The target surface covered by this binder was a broad one, made up of helices, strands and the loops between them, with hydrocarbon side chains interspersed among polar and charged groups. It belonged to the rRNA small subunit methyltransferase F RNA-binding PUA-like domain-containing protein of a Candidatus Woesearchaeota archaeon. Every structure and binding outcome described here was computed, not measured.

Target sequence: MSGLRNLKVLKSKEVKEIKQLIEKQFGAVVEGNLVFFLNTKENKIFISNQDIGLINFNDFNVNSIGLYLGELYNNEFRPSVEGAQLIAKTATKNILEVSREEALQYLQGKDIEKQTELQGFIILKCGSDIIGSTRKKEGKLLNFFPKQRRLPESVA

Starting minibinder, 91 residues: RLSVTAELVEDTGPRFPLAERFVRPDDEKPGVTVRLTRPSGETSEAFVPLPPPPSISRILRIRIRIEIDGRERELEVLRSSADRTIDIELR

Predicted complex (target, then binder):
């Protein structure tokens, strides 16, 4: 993750716009007293506790704080793996159940061959677990699982 | 004098059965290292052990206490359990 030098602390209007996208796409409310940051180079949104916003700017360059929430993409919000978990707590739509086999394929970095009528970004769920997010393309659910976190293919 | 301590305050990650069955290779000590560095290059580290086996995806709240030449600061950070290092550089 790039250092805080590329991060802009978002003002309440900007935060409201992001929360409105999340509500529109997933029917969800992101809970808590959080500071939002934008990596302006990559259009990635990070969140942290409100306390960190006050401390970081005075005494510290902190390169590894803040939870990656997701990415702004063509007026839509693509949740990260952890962002999907937070959003799913209150989400009322665009949640798609997948089988354990489909979840494993996704965690291994594979697209999932699965049909759905859902549009836009979709949060994937296997039972009580939130796997991450996807988007439909040509009859497949695209894999956005981070390369460095993928399970090996020999897991079976 | 430079020191750091850290503790896990909350672990709200998923209880995903795949994490129990399909585990990524891991070293002997699952956890997060908090590394504190001052401009001189002096460092201090703390280790936050995680419950085994590590989840593929967990959200952690970690409390970090920093002491710098008698000054004390405290912060809490949100982290993915997939991120093994928290780097803090002093100004």
């Amino acid at each position: 993750m790039s250092g805080l030098r590329n991060l802009k602390v978002l003002k309440s209007k900007e935060v409201k716009e992001i929360k409105q996208l999340i509500e529109k796409q997933f029917g969800a409310v992101v809970e808590g007293n959080l500071v939002f940051f934008l990596n302006t180079k990559e259009n990635k949104i990070f969140i942290s506790n409100q306390d960190i916003g006050l401390i970081n700017f005075n005494d510290f360059n902190v390169n590894s704080i803040g939870l990656y929430l997701g990415e702004l993409y063509n007026n839509e919000f693509r949740p990260s793996v952890e962002g999907a978990q937070l959003i799913a707590k209150t989400a009322t739509k665009n949640i798609l159940e997948v089988s354990r086999e489909e979840a494993l394929q996704y965690l291994q970095g594979k697209d999932i061959e699965k049909q759905t009528e859902l549009q836009g970004f979709i949060i994937l769920k296997c039972g009580s677990d939130i796997i991450g997010s996807t988007r439909k393309k040509e009859g497949k659910l695209l894999n956005f699982f981070p390369k460095q976190r993928r399970l090996p293919e020999s897991v079976a | 004098r430079l020191s750091v301590t850290a503790e896990l305050v909350e672990d709200t990650g998923p209880r995903f059965p795949l994490a129990e069955r399909f585990v990524r290779p891991d070293d002997e000590k699952p956890g997060v290292t908090v590394r504190l560095t001052r401009p001189s290059g002096e460092t201090s580290e703390a280790f936050v052990p995680l419950p085994p086996p590590p989840s593929i995806s967990r959200i952690l709240r970690i409390r970090i206490r920093i002491e710098i030449d008698g000054r004390e600061r405290e912060l809490e950070v949100l982290r993915s359990s997939a991120d093994r290092t928290i780097d803090i550089e002093l100004r």

Each round made changes to the baseline, the best design up to that point, which was initially the starting minibinder.

In round 1, aspartate in place of Ile59 and lysine in place of Leu90 were predicted to weaken binding greatly. No reliable complex emerged. Strand residue Ile59 had rested against the target's Leu67, Glu82, Gln85 and Leu86, and Leu90 against its Phe60. Both changes put charge into hydrophobic contacts, and the aspartate would also have faced an acid.

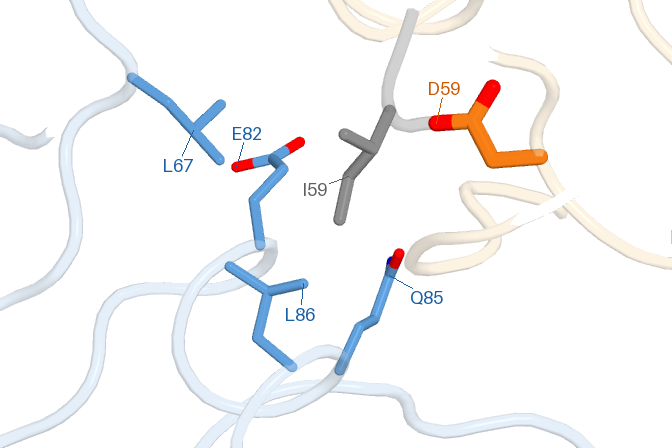
Aspartate in place of Ile59, overlaid on the baseline pose by target Leu67, Glu82, Gln85 and Leu86, with the old side chain gray, the new orange and target residues blue. These views use one predicted model apiece and draw its polar contacts as dashes; a bond that most other predictions lack is treated as absent in the text.

With methionine in place of Phe22 and glutamine in place of Arg91 in round 2, predicted affinity fell sharply. The binder's placement became uncertain. Phe22, in a loop, had touched the target's Leu104, while terminal Arg91 had hydrogen-bonded to its Asp59, Phe60 and Asn61. Either loss might have been responsible.

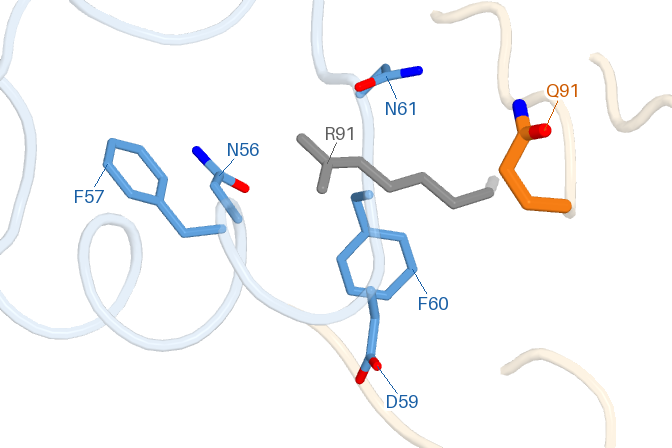
Glutamine in place of Arg91, overlaid on the baseline pose near target Asp59, Phe60 and Asn61.

When round 3 put glutamate in place of Arg61 and glutamine in place of Arg71, modelled binding stayed about level. The glutamate hydrogen-bonded to the target's Asn49 as the arginine had, plausibly because an amide can both donate and accept. Position 71 had no lasting contact in either form.

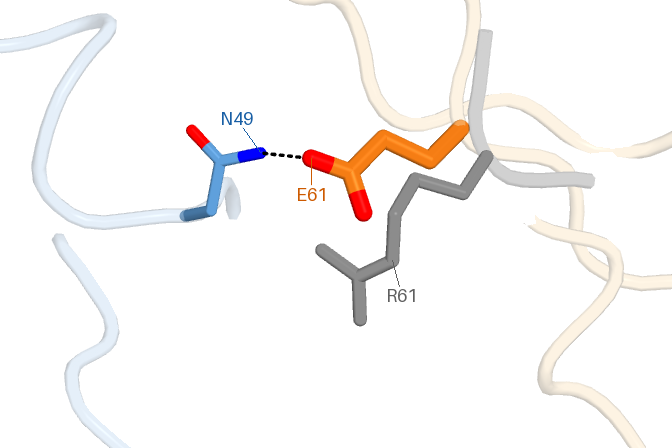
Glutamate in place of Arg61, beside target Asn49.

The round 4 variant carried glutamine in place of Ile56, asparagine in place of Ile59, lysine in place of Glu76 and arginine in place of Ser80, and its computed affinity declined steeply. It had no dependable pose. Two isoleucines that had covered target leucines became polar, and a long side chain replaced the serine bonded to the target's Glu82. Glu76 had bonded through its backbone, making it a less obvious suspect.

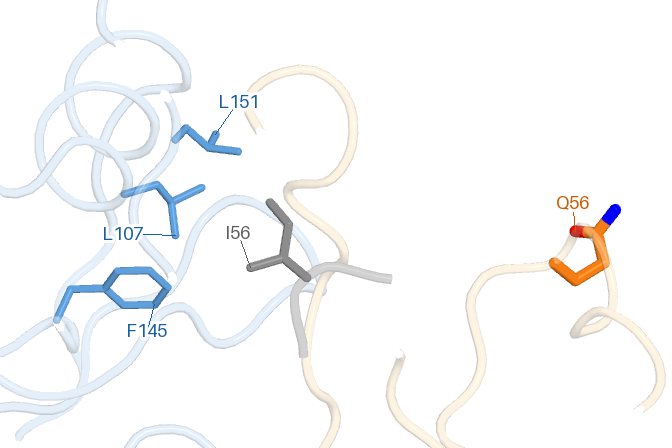
Glutamine in place of Ile56, overlaid on the baseline pose near target Leu107, Phe145 and Leu151.

Introduced in round 5, glutamine in place of Leu78 and tryptophan in place of Ala82 produced no net change in predicted binding. Position 78 traded packing against the target's Asn49 and Leu67 for a backbone hydrogen bond with Leu67. The tryptophan lay against the target's Arg149, as the alanine had, and its bulk brought no evident benefit.

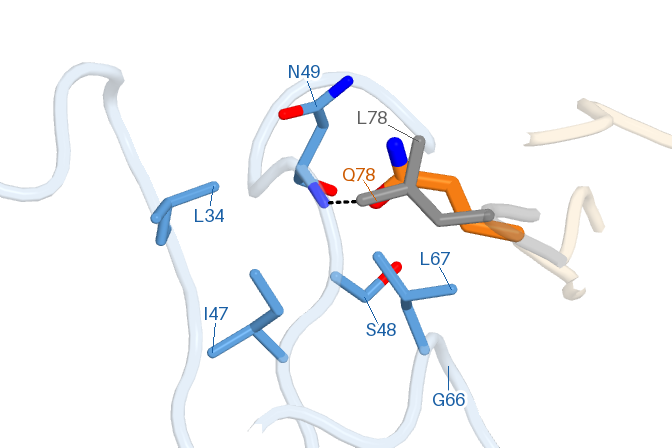
Glutamine in place of Leu78, near target Ser48, Asn49 and Leu67.

With lysine in place of Glu42 and leucine in place of Arg91, round 6 matched the baseline in predicted binding. Position 42 lay outside the interface. Leu91 lost the hydrogen bonds to the target's Phe60 and Asn61 but kept the packing and the backbone bond to its Asp59, suggesting that arginine itself was dispensable.

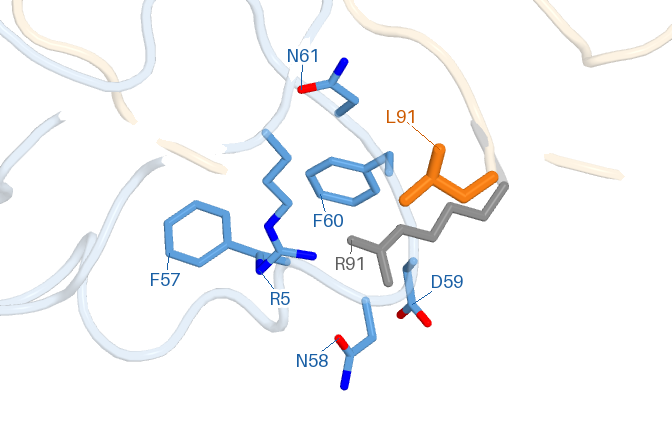
Leucine in place of Arg91, by target Asp59, Phe60 and Asn61, with the earlier binder overlaid on the new pose.

In round 7, histidine in place of Leu18, tyrosine in place of Phe22, aspartate in place of Ser57 and glutamine in place of Arg71 were predicted to weaken binding severely. No trustworthy pose was found. The first two added polarity against the target's helical Ala103, Leu104 and Leu107, and the aspartate put an acid where serine had bonded to its Glu82. Only Gln71 had already proved tolerable.

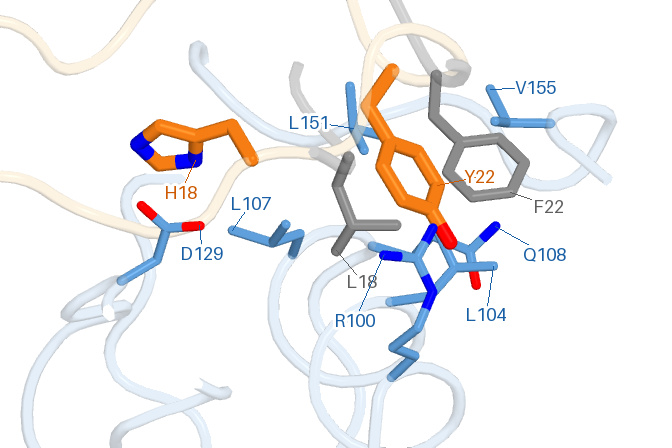
Tyrosine in place of Phe22 and histidine in place of Leu18, overlaid on the baseline pose near target Leu104 and Leu107.

Following glutamate in place of Arg24 and lysine in place of Arg73 in round 8, expected affinity dropped far below the baseline. The docking was unresolved. Glutamate could not have donated Arg24's hydrogen bond to the backbone of the target's Gln148. Lysine kept the charge that had paired with the target's Asp59, but lacked arginine's flat end for lying against its Phe60. Either might have mattered.

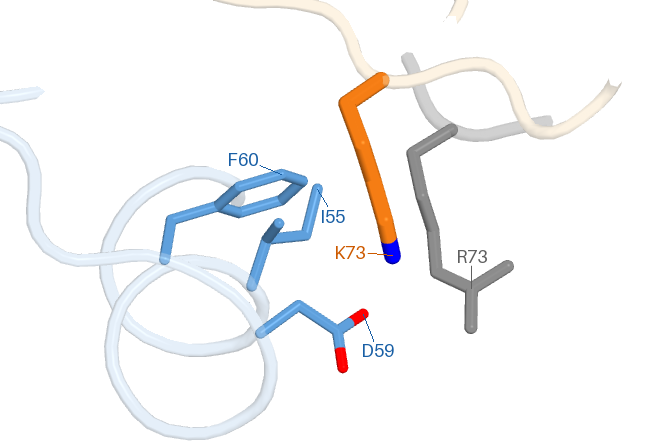
Lysine in place of Arg73, overlaid on the baseline pose near target Ile55, Asp59 and Phe60.

When round 9 put tyrosine in place of Arg73 and phenylalanine in place of Leu75, predicted binding went up. Tyr73 gave up the salt bridge but lay against the target's Ile55 and Phe60. On the same strand, Phe75 reached the target's Ile52, Ile55 and Ile65, where leucine had made no stable contact. The rings probably covered this hydrophobic patch more fully, and both entered the baseline.

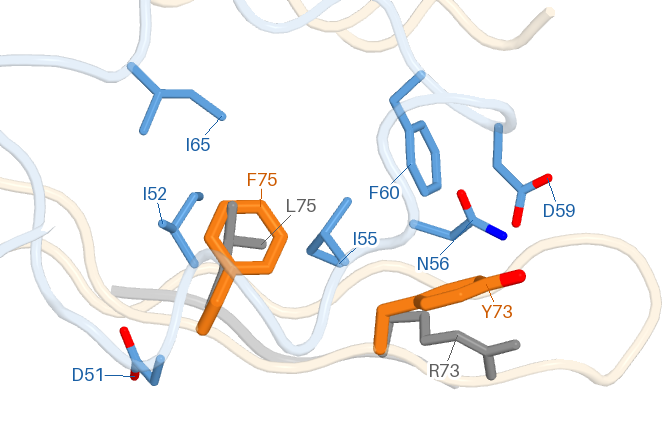
Phenylalanine in place of Leu75 and tyrosine in place of Arg73, by target Ile52, Ile55, Phe60 and Ile65.

The round 10 variant had tyrosine in place of Phe75, tryptophan in place of Ser80, glutamine in place of Glu89 and lysine in place of Leu90, and its computed affinity declined drastically. Its pose was doubtful. A hydroxyl among the target's isoleucines, crowding at its Glu82 and charge against its Phe60 were all plausible causes.

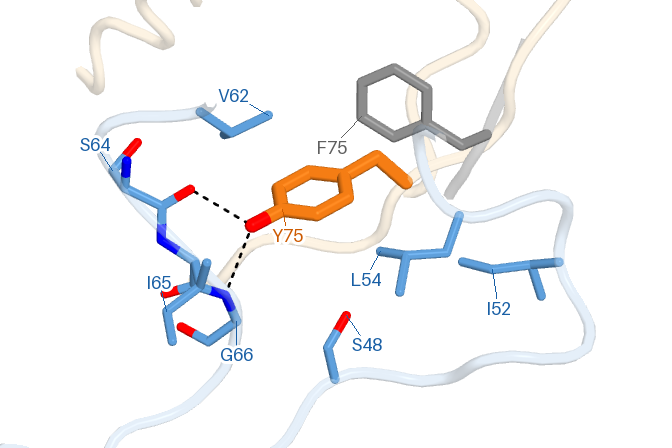
Tyrosine in place of Phe75, near target Ile52, Val62 and Ile65.

Introduced in round 11, histidine in place of Pro14, tyrosine in place of Ser80, glutamine in place of Glu89 and histidine in place of Leu90 produced a large predicted loss of binding. No convincing complex formed. Pro14 had touched the target's Gln85 and Asp129, and Leu90 its Phe60. Bulky replacements for Ser80 had repeatedly accompanied such losses, hinting at limited room, though none was tested alone.

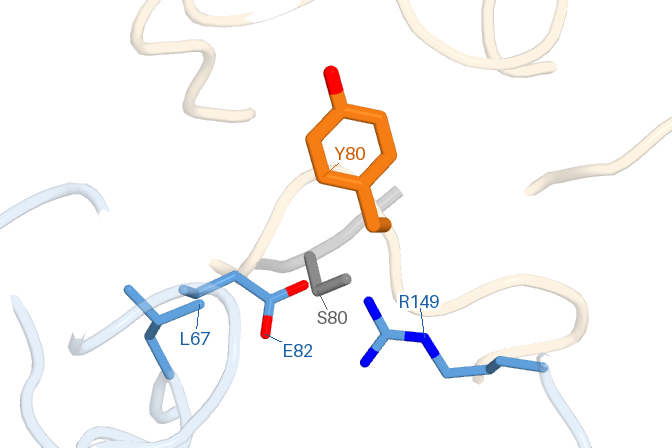
Tyrosine in place of Ser80, overlaid on the baseline pose near target Leu67, Glu82 and Arg149.

With phenylalanine in place of Ile56 and glycine in place of Ser57, round 12 outperformed the baseline in predicted binding. Ile56 had touched the target's Leu107 and Phe145. Phe56 met Leu107, Asp129 and Ile131, while its backbone bonded to the target's Gln85 and Arg149. Gly57 surrendered the serine's hydrogen bonds, but its flexibility may have let this loop settle around the ring. Both were carried forward.

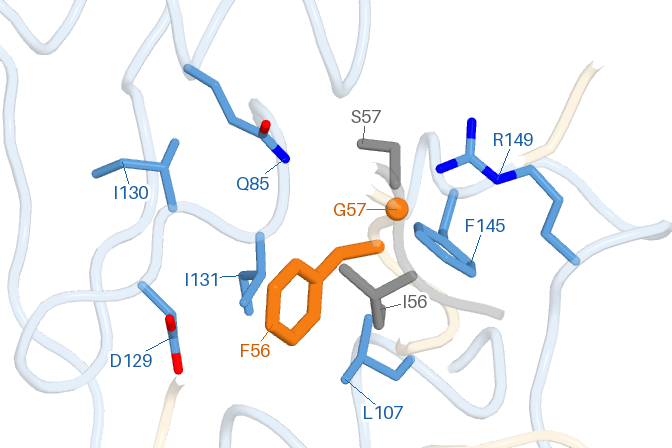
Phenylalanine in place of Ile56 and glycine in place of Ser57, near target Gln85, Leu107, Ile131 and Arg149.

In round 13, arginine in place of Leu90 and glutamate in place of Arg91 were predicted to weaken binding. Arg90 still lay against the target's Phe60, but Glu91 lost that contact and the hydrogen bonds to the target's Asn58 and Asn61. It also brought negative charge beside the target's Asp59, a likely penalty.

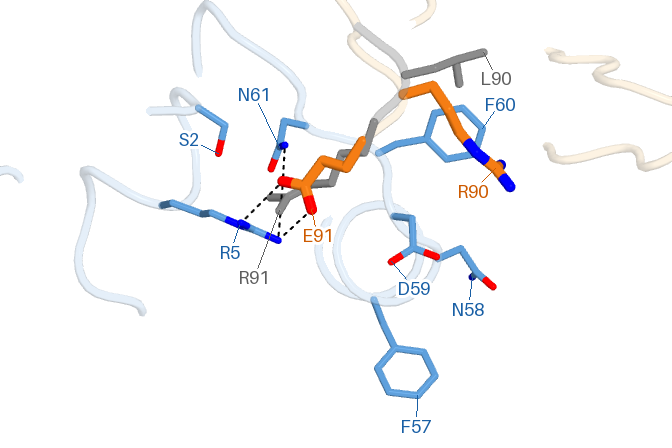
Glutamate in place of Arg91 and arginine in place of Leu90, by target Asn58, Asp59, Phe60 and Asn61.

Following glycine in place of Phe16 and valine in place of Ile86 in round 14, modelled affinity increased. In this baseline, loop residue Phe16 had only grazed the target's Asp129. In the variant, the backbones of both Gly16 and the binder's Leu18 hydrogen-bonded to that aspartate, perhaps because removing the ring allowed a closer approach. Position 86 merely brushed the target's Ser64 in either form. The pair joined the baseline.

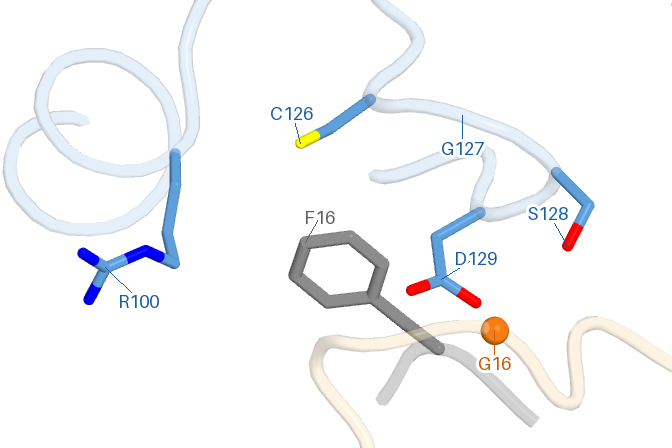
Glycine in place of Phe16, near target Cys126, Ser128 and Asp129.

When round 15 put alanine in place of Ser55 and isoleucine in place of Leu90, predicted binding held steady. Like serine, Ala55 touched the target's Phe145 and Leu151 and bonded through its backbone to Arg149, so the hydroxyl seemed unnecessary. Ile90 preserved a hydrophobic contact with the target's Phe60.

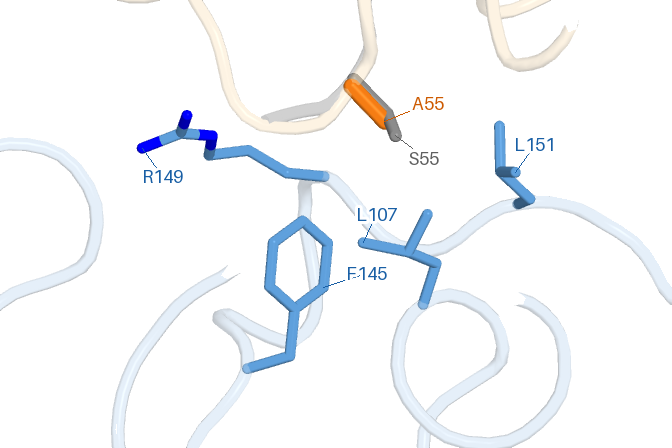
Alanine in place of Ser55, by target Phe145, Arg149 and Leu151.

The round 16 variant, with arginine in place of Pro14 and aspartate in place of Val23, declined in computed affinity. Proline had fitted against the target's Gln85, Asp129 and Ile130, whereas arginine only skimmed Ser128 and Asp129. Asp23 lost valine's faint contact with the target's Leu151. The nearby acid apparently did not compensate arginine for the lost packing.

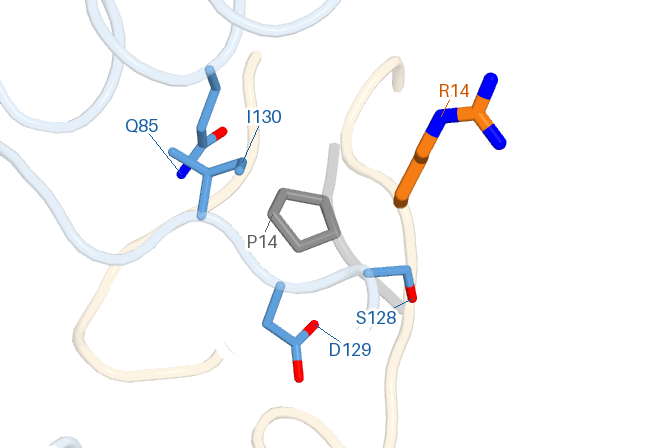
Arginine in place of Pro14, near target Gln85, Ser128, Asp129 and Ile130.

Introduced in round 17, isoleucine in place of Leu2, valine in place of Ser55, valine in place of Ile68 and glutamine in place of Val77 produced a predicted gain in binding. Val55 kept the serine's contacts and added the target's Leu107, which alanine had not reached. Position 2 stayed off the interface, Val68 lost touch with the target's Phe60, and Gln77 exchanged packing on its Ile65 for glancing contacts. New hydrogen bonds also linked the binder's Glu76 and Arg79 to the target's Asp51 and Ser64, respectively. Val55 was a plausible contributor, but was not isolated. All four changes were kept.

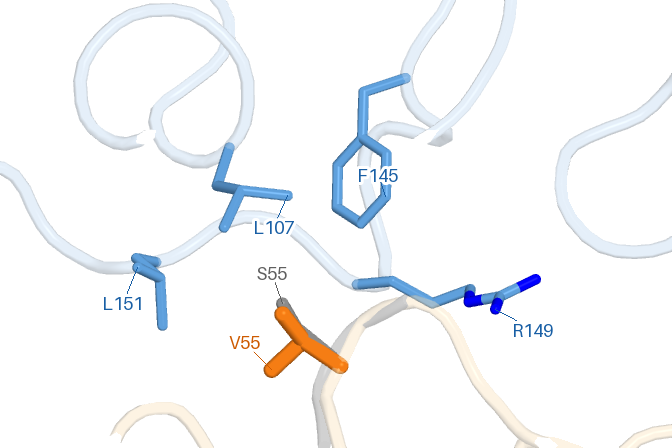
Valine in place of Ser55, by target Leu107, Phe145, Arg149 and Leu151.

That variant was the best design overall, with a confidently modelled interface and far stronger predicted binding than the starting minibinder.

Final sequence: RISVTAELVEDTGPRGPLAERFVRPDDEKPGVTVRLTRPSGETSEAFVPLPPPPVFGRILRIRIRIEVDGREYEFEQLRSSADRTVDIELR

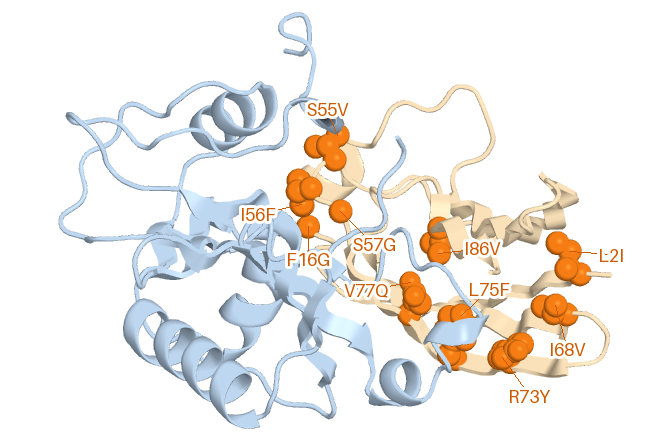
The final complex, with the target pale blue, the binder pale orange and side chains differing from the start as orange spheres.

The predictions favored a binder that covered several hydrophobic patches. Aromatic rings at binder positions 73 and 75 suited the target's Ile52, Ile55 and Phe60, with leucine or isoleucine at 90 also against Phe60. Valine at 55 and phenylalanine at 56 suited the target's Leu107, Ile131, Phe145 and Leu151. Ile59 covered the target's Leu67 and Leu86, Phe22 its Leu104, and Pro14 its Gln85 and Asp129.

Between these patches, the models favored small residues: glycine at 16 and 57, whose backbones bonded to the target's Asp129 and Gln85, and serine at 80 beside its Glu82. Binder positions 89 and 91 supplied backbone bonds to the target's Asn61 and Asp59. The features to avoid, all inferred from combined changes, were polar or charged side chains at 56, 59 and 90, replacement of Pro14 or Phe22, bulk at 80, and acids facing the target's Asp59 or Glu82.